# An antibody Fv against a bacterial anti-sigma factor antagonist

A phenylalanine, flanked by an isoleucine and a histidine, lies in a loop at this site on a bacterial anti-sigma factor antagonist. Helices and acidic residues surround it. Every structure and binding effect described here comes from computation, with none measured.

Target: MELSEKKAGKVTVLTLDGRLDASSATDFKDTIKRLIGNNEKFLVIDMKDVTFVDSTGLGGLISCLRNINKANGEIKISSLRDDVRAIFELTRLHSLFEIFHDEQTAVAHFED

Starting Fv: VH: QVQLVQSGAEVKKPGSSVKVSCKASGYIFTGFKMHWVRQAPGQGLEWMGWIEPYDGKTQYNEKFKGRVTITADKSTSTAYMELSSLRSEDTAVYYCARGRNYLKYWGQGTTVTVSS VL: DIQMTQSPSSLSASVGDRVTITCKASQNIFMALAWYQQKPGKAPKSLISSFNKLQSGVPSRFSGSGSGTDFTLTISSLQPEDFATYFCQQYSDLPLTFGQGTKVEIK

Backbone model:
Amino acid sequence: MELSEKKAGKVTVLTLDGRLDASSATDFKDTIKRLIGNNEKFLVIDMKDVTFVDSTGLGGLISCLRNINKANGEIKISSLRDDVRAIFELTRLHSLFEIFHDEQTAVAHFED
Amino acid sequence: QVQLVQSGAEVKKPGSSVKVSCKASGYIFTGFKMHWVRQAPGQGLEWMGWIEPYDGKTQYNEKFKGRVTITADKSTSTAYMELSSLRSEDTAVYYCARGRNYLKYWGQGTTVTVSS
Amino acid sequence: DIQMTQSPSSLSASVGDRVTITCKASQNIFMALAWYQQKPGKAPKSLISSFNKLQSGVPSRFSGSGSGTDFTLTISSLQPEDFATYFCQQYSDLPLTFGQGTKVEIK
Repeated sequence: MELSEKKAGKVTVLTLDGRLDASSATDFKDTIKRLIGNNEKFLVIDMKDVTFVDSTGLGGLISCLRNINKANGEIKISSLRDDVRAIFELTRLHSLFEIFHDEQTAVAHFED
Repeated sequence: QVQLVQSGAEVKKPGSSVKVSCKASGYIFTGFKMHWVRQAPGQGLEWMGWIEPYDGKTQYNEKFKGRVTITADKSTSTAYMELSSLRSEDTAVYYCARGRNYLKYWGQGTTVTVSS
Repeated sequence: DIQMTQSPSSLSASVGDRVTITCKASQNIFMALAWYQQKPGKAPKSLISSFNKLQSGVPSRFSGSGSGTDFTLTISSLQPEDFATYFCQQYSDLPLTFGQGTKVEIK
């Protein structure tokens, strides 16, 4: 899984490309911890290019939500593919995260 | 500023229908679900359903399925809730609320009174 | 449906008191718990999401705690503006369900 970052004002957009699973969850969590350590606490996780997610990957997302909340930040998800969205719904993660159809809408709604 | 402005109070007879509007402003209307929640006098809150204005998808509380219709007009950023076959127990304040799953912003409420 | 049970249904308290309201879910709702404040004739106001995340503009005397099925709203030092009815709400599963409410009254 490839990770790329960009800034959009106070928001950091982290784009995930590939599989969010047992092989990639550690790298993902380490990236989030680094961003929090650098006081980057307003995050959009853009998943438009995420093709697969498993229970370890979902656990990684929940861990990041907890860490961001402790840092008084916000984390939003954008651009889920239909098959990945179905997994979120089966596991009820769609209720825990703010999920947007596109990155721009997610970025525009931090700290209403 | 996020605002949800609802249509005015209504008095209805049993068996009729009511349609309540909720005009949204101050945010990207298609980015959030619009929920409808009602509160009978002296009672708690009861979720009726939601719409995703992005694509028109809806979910309804089974208690109201068949009587409630939720719609949205993207061009006017307005959501609607229509409740049909009204009964006296439908007397309540009806709220629209913006959120994904928890309800951060609420309209002022619309009082619907059903009496013969 | 997930049942949300609040306790107590009402309480009387004085300004400055520590107030604790509990909310129990009939099954695990993980972190998906919100708290609302409602004053007579007004719409509910969001206080807390994700069981302990304080909403913007909400005074720090409000806090949430708990896990899984058992959750608590605490007001550390009750103020005159805090006399209201408080509701919990789960958003783990549909239908969305609310507790029956806890009325906090002046003693």

Numbering runs sequentially along each chain, and antibody residues are marked VH or VL. Each variant is compared with the parent, the best design up to that point.

## The heavy-chain loops and the target loop

VH Tyr54, in CDR-H2, rests against target His101. What happens with arginine in place of Tyr54?

Prediction: By the model, the variant is far less likely to bind. No reliable pose emerges, so its contacts cannot be read. A flexible, charged chain may be a poor substitute for a ring beside the histidine.

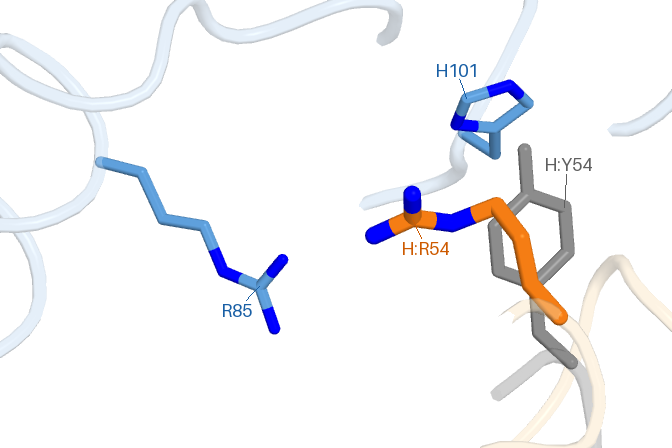
Arginine (orange) in place of VH Tyr54 (gray), with target Arg85 and His101 (blue). These views use one predicted model apiece and draw its polar contacts as dashes; the text follows the consensus of the predictions, so the two can differ.

Can leucine in place of VH Tyr54 take over the contact with target His101?

Prediction: Binding becomes much less likely in the model, again with no trustworthy pose. Leucine is hydrophobic but not flat, which suggests that a greasy side chain alone is not enough.

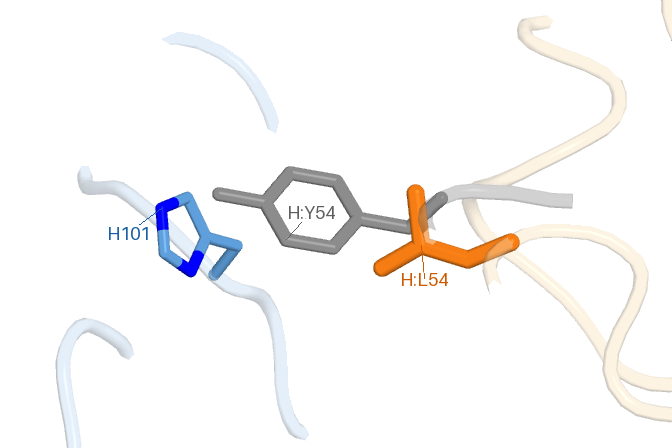
Leucine in place of VH Tyr54, with target His101.

VH Asn101, in CDR-H3, lies against target Ser95. How does serine in place of Asn101 fare?

Prediction: The modelled chance of binding drops sharply, and the Fv cannot be placed with confidence. Serine is still polar but shorter, so lost reach is a possible cause.

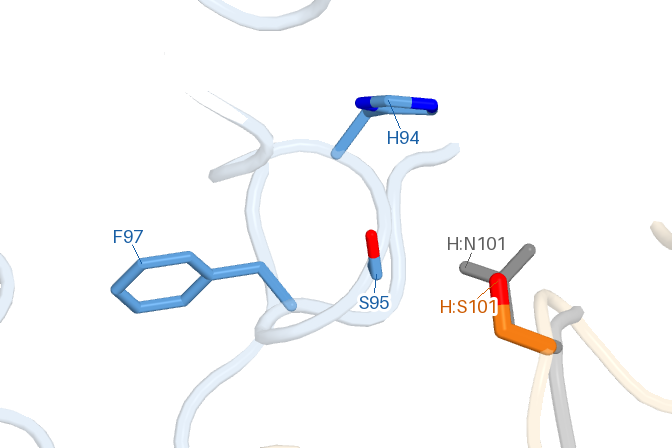
Serine in place of VH Asn101, with target His94, Ser95 and Phe97.

VH Arg100, also in CDR-H3, touches target Glu98 and hydrogen-bonds to the backbone of target Ile99. What follows from phenylalanine in place of Arg100?

Prediction: This variant is far more likely to bind, by the model, and becomes the parent. The hydrogen bond is gone, but the ring packs against target Glu98, Ile99 and Phe100. Covering this largely nonpolar stretch appears to be worth more than the arginine's polar contact.

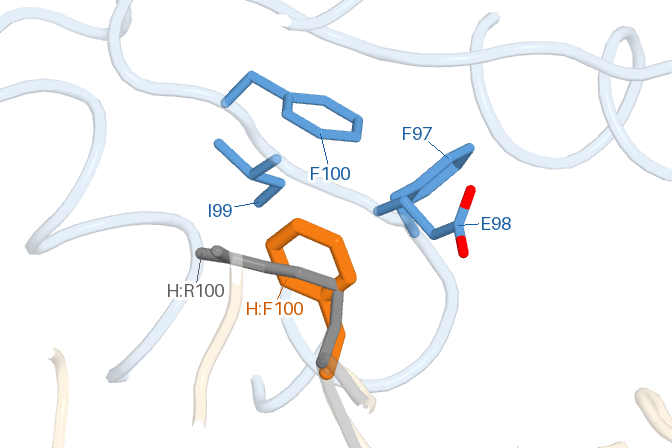
Phenylalanine in place of VH Arg100, with target Phe97, Glu98, Ile99 and Phe100.

VH Lys57, in CDR-H2, only grazes target Glu89. Does histidine in place of Lys57 matter?

Prediction: The model finds binding about as likely as before, and the parent stays. The histidine makes no lasting contact with the target, so the lysine's brush with the glutamate probably contributes little.

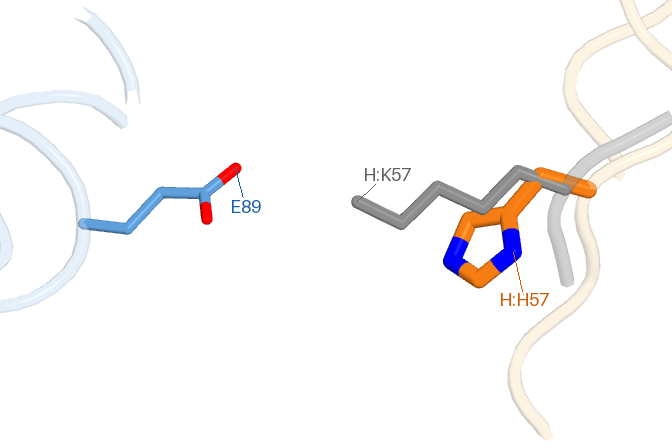
Histidine in place of VH Lys57, with target Glu89.

## CDR-L3 beside target Arg92 and Ser95

VL Ser92 makes only glancing contact with target Arg92 and Ser95. What does isoleucine in place of Ser92 do?

Prediction: The model rates the variant more likely to bind, and the mutation is carried forward. The isoleucine packs against target Arg92, probably using the arginine's hydrocarbon stem, while its backbone hydrogen-bonds to target Ser95. Elsewhere, VH Lys104 gains packing and a salt bridge with target Glu111, and VH Arg98 loses its salt bridge to target Asp112.

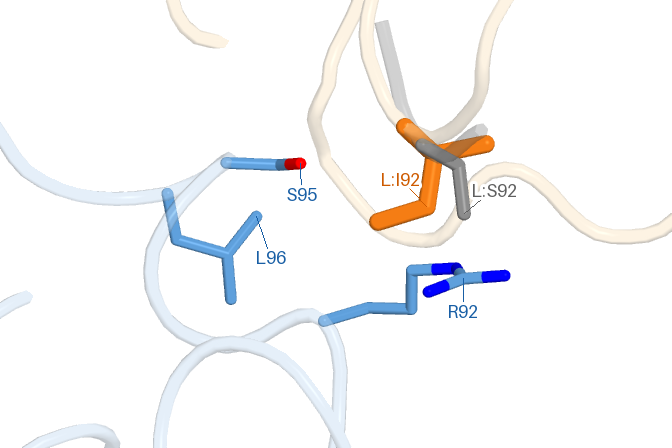
Isoleucine in place of VL Ser92, with target Arg92, Ser95 and Leu96.

With VL Ile92 now against target Arg92 and bonded to target Ser95, what about valine in place of Ile92?

Prediction: Binding is less likely, by the model, so isoleucine stays. Valine only skims both residues, as serine did. VH Lys104 moves from target Glu111 to Asp112, and VH Arg98 regains its salt bridge. Isoleucine's extra carbon seems to provide the reach needed for packing.

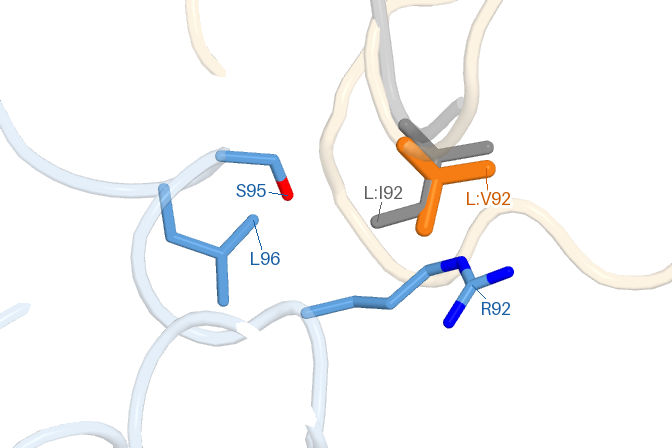
Valine in place of VL Ile92, with target Arg92, Ser95 and Leu96.

## CDR-H1 and the target's last helix

VH Ile28 lies across target Thr105 and His109, and its backbone hydrogen-bonds to His109. What is the effect of histidine in place of Ile28?

Prediction: The variant is less likely to bind in the model and is set aside. Both interactions with target His109 survive, but the packing on Thr105 disappears, as does VH Lys104's pairing with target Glu111. A branched, nonpolar side chain may fit this helix face better than a polar ring.

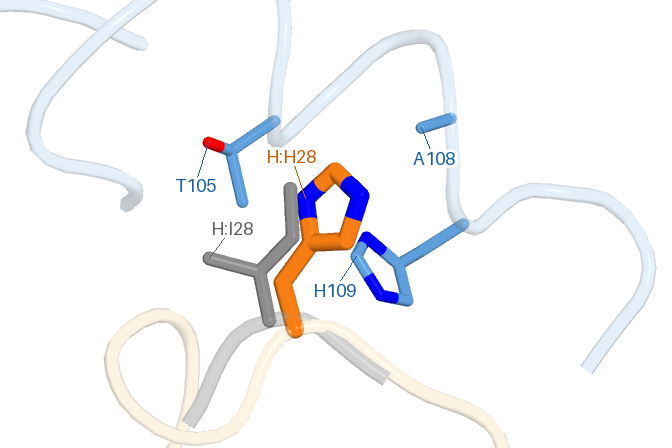
Histidine in place of VH Ile28, with target Thr105, Ala108 and His109.

## CDR-L2 near target Asn69

VL Ser50 is just within reach of target Asn69. How does tyrosine in place of Ser50 compare?

Prediction: By the model, this Fv is more likely to bind, making it the new parent. The tyrosine packs against target Leu65 and Leu96 and hydrogen-bonds to the Leu96 backbone. A nonpolar ring with a polar tip plausibly suits both the leucines and the backbone beside them. The gain comes even though VH Lys104 lets go of target Glu111.

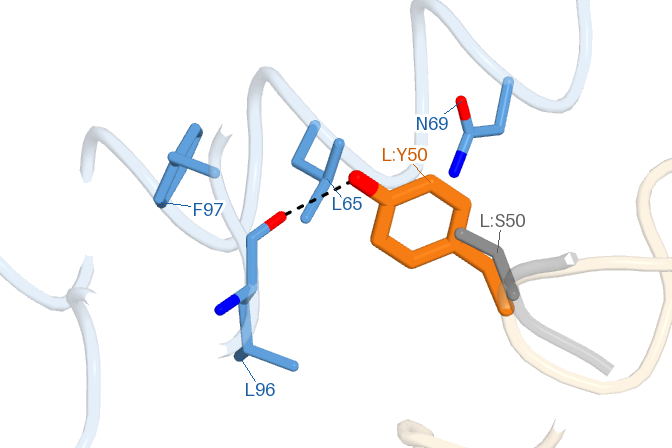
Tyrosine in place of VL Ser50, with target Leu65, Asn69, Leu96 and Phe97.

## CDR-H2 at target His101

In this parent, VH Tyr54 still leans on target His101. What changes with phenylalanine in place of Tyr54?

Prediction: The modelled likelihood of binding hardly moves, and tyrosine is kept. Phenylalanine makes the same contact with the histidine, suggesting that the hydroxyl is dispensable.

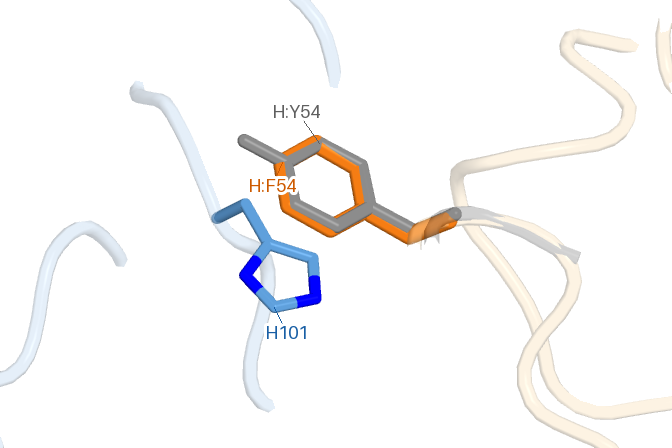
Phenylalanine in place of VH Tyr54, with target His101.

How does the same contact with target His101 respond to proline in place of VH Tyr54?

Prediction: The model makes this variant less likely to bind than the parent. Proline has no stable contact with the target. Its small ring folds back onto the backbone and probably cannot reach the histidine.

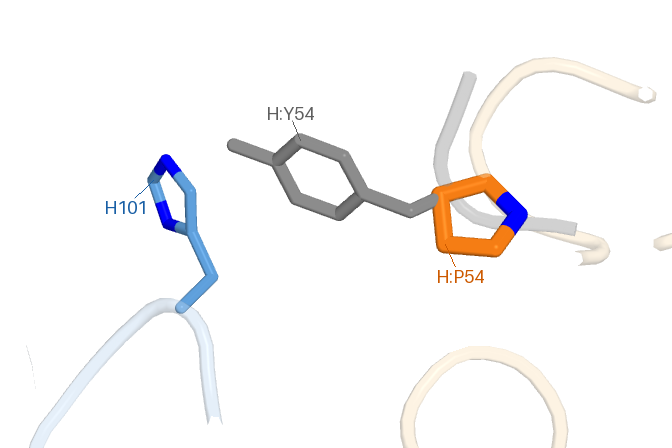
Proline in place of VH Tyr54, with target His101.

What about serine in place of VH Tyr54, opposite target His101?

Prediction: The chance of binding falls in the model, and the parent is unchanged. Serine scarcely meets the histidine. Of the replacements tried here, only phenylalanine matches tyrosine, which points to a need for an aromatic ring.

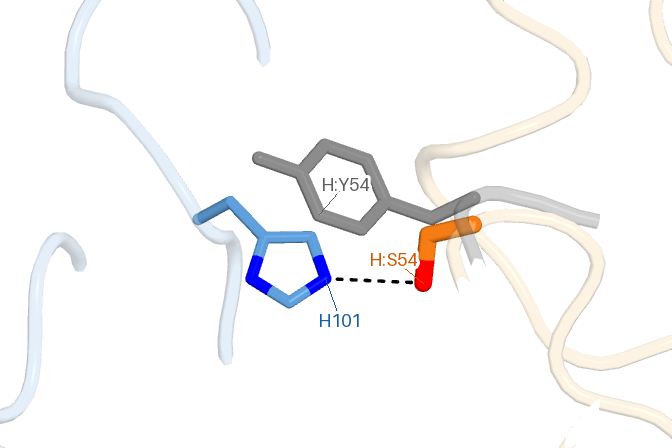
Serine in place of VH Tyr54, with target His101.

## CDR-L2 at the target leucines

VL Tyr50 covers target Leu65 and Leu96 and bonds to the Leu96 backbone. What comes of glutamate in place of Tyr50?

Prediction: This Fv is less likely to bind, by the model, so tyrosine remains. Glutamate hydrogen-bonds to target Asn69 but abandons the leucines. The new polar contact apparently cannot repay the lost packing and backbone bond.

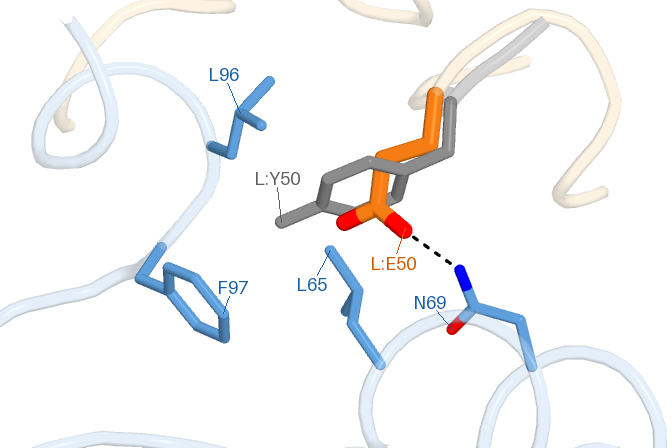
Glutamate in place of VL Tyr50, with target Leu65, Asn69, Leu96 and Phe97.

## In and around CDR-H1 and CDR-H3

VH Ile28 meets target Thr105 and His109 with its side chain, and His109 with its backbone too. What results from glycine in place of Ile28?

Prediction: The model judges binding less likely, and isoleucine is retained. The backbone hydrogen bond persists, but the packing is gone. Target Glu111 gains a salt bridge from VH Lys104 and a hydrogen bond from VH Tyr105, which do not make up the difference. Like histidine, glycine gives up target Thr105, so that contact probably matters.

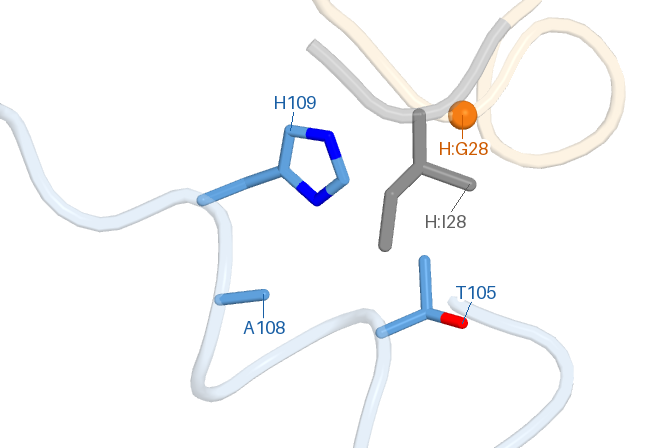
Glycine in place of VH Ile28, with target Thr105, Ala108 and His109.

VH Met34, in CDR-H1, has no regular contact with the target. Does isoleucine in place of Met34 make a difference?

Prediction: The variant is about as likely to bind as the parent, by the model, and is not adopted. Isoleucine also stays clear of the target. VH Asn101 picks up a hydrogen bond to the backbone of target His94, with no evident benefit.

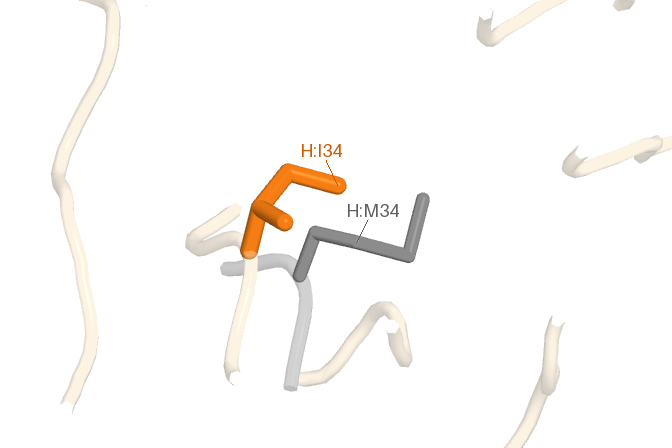
Isoleucine in place of VH Met34, with no target residue near enough to be drawn.

In the current parent, VH Asn101 only brushes target His94 and Ser95. What happens with phenylalanine in place of Asn101?

Prediction: The modelled odds of binding stay roughly level, so asparagine is kept. The ring packs against both residues, but VL Ile92 loses its backbone hydrogen bond to target Ser95, and the effects may cancel. Given the earlier serine result, this position seems to tolerate growing better than shrinking, though the parents differ.

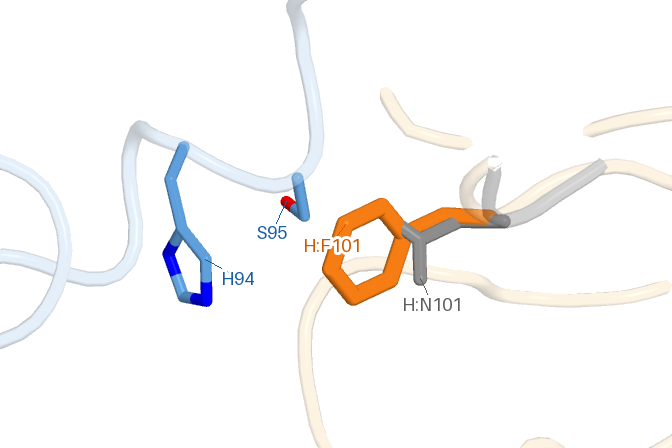
Phenylalanine in place of VH Asn101, with target His94 and Ser95.

## The resulting Fv

The best design has phenylalanine in place of VH Arg100, isoleucine in place of VL Ser92 and tyrosine in place of VL Ser50. By the model, it is far more likely to bind than the starting Fv, and its interface is predicted with confidence.

Final Fv: VH: QVQLVQSGAEVKKPGSSVKVSCKASGYIFTGFKMHWVRQAPGQGLEWMGWIEPYDGKTQYNEKFKGRVTITADKSTSTAYMELSSLRSEDTAVYYCARGFNYLKYWGQGTTVTVSS VL: DIQMTQSPSSLSASVGDRVTITCKASQNIFMALAWYQQKPGKAPKSLISYFNKLQSGVPSRFSGSGSGTDFTLTISSLQPEDFATYFCQQYIDLPLTFGQGTKVEIK

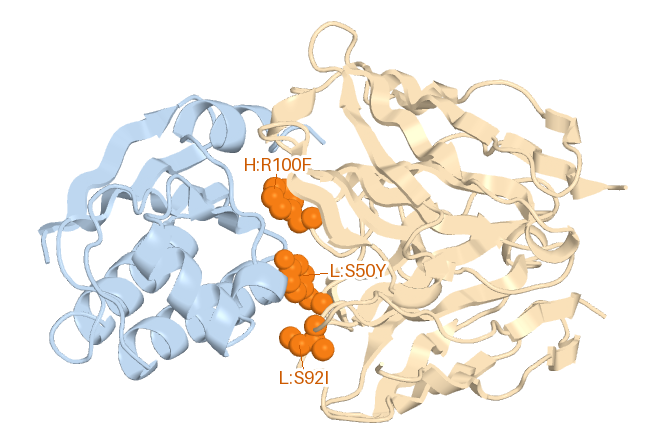
The whole final complex, with the target pale blue, the Fv pale orange and the side chains that differ from the start as orange spheres.

## What this target wants from a binder

The predictions favor aromatic rings at VH position 100, against target Glu98, Ile99 and Phe100, and at VH position 54, against target His101. At VL position 50 they favor tyrosine, which covers target Leu65 and Leu96 and bonds to the backbone. Isoleucine is the best side chain tried at VL position 92, beside target Arg92, and at VH position 28, across target Thr105 and His109.

Other modelled contacts go untested by mutation. VH Phe32 packs against target Phe100 and His109, and VL Met31 against target Leu65 and Arg66. Salt bridges join VH Arg98 to target Asp112 and VL Asp93 to target Arg92.

The predictions weigh against giving up the ring at VH position 54, shortening VH Ile28, VH Asn101 or VL Ile92, and putting charge at VH position 100 or VL position 50. Salt bridges to target Glu111 come and go without tracking the outcome, so well-fitted packing looks like the better guide to predicted binding.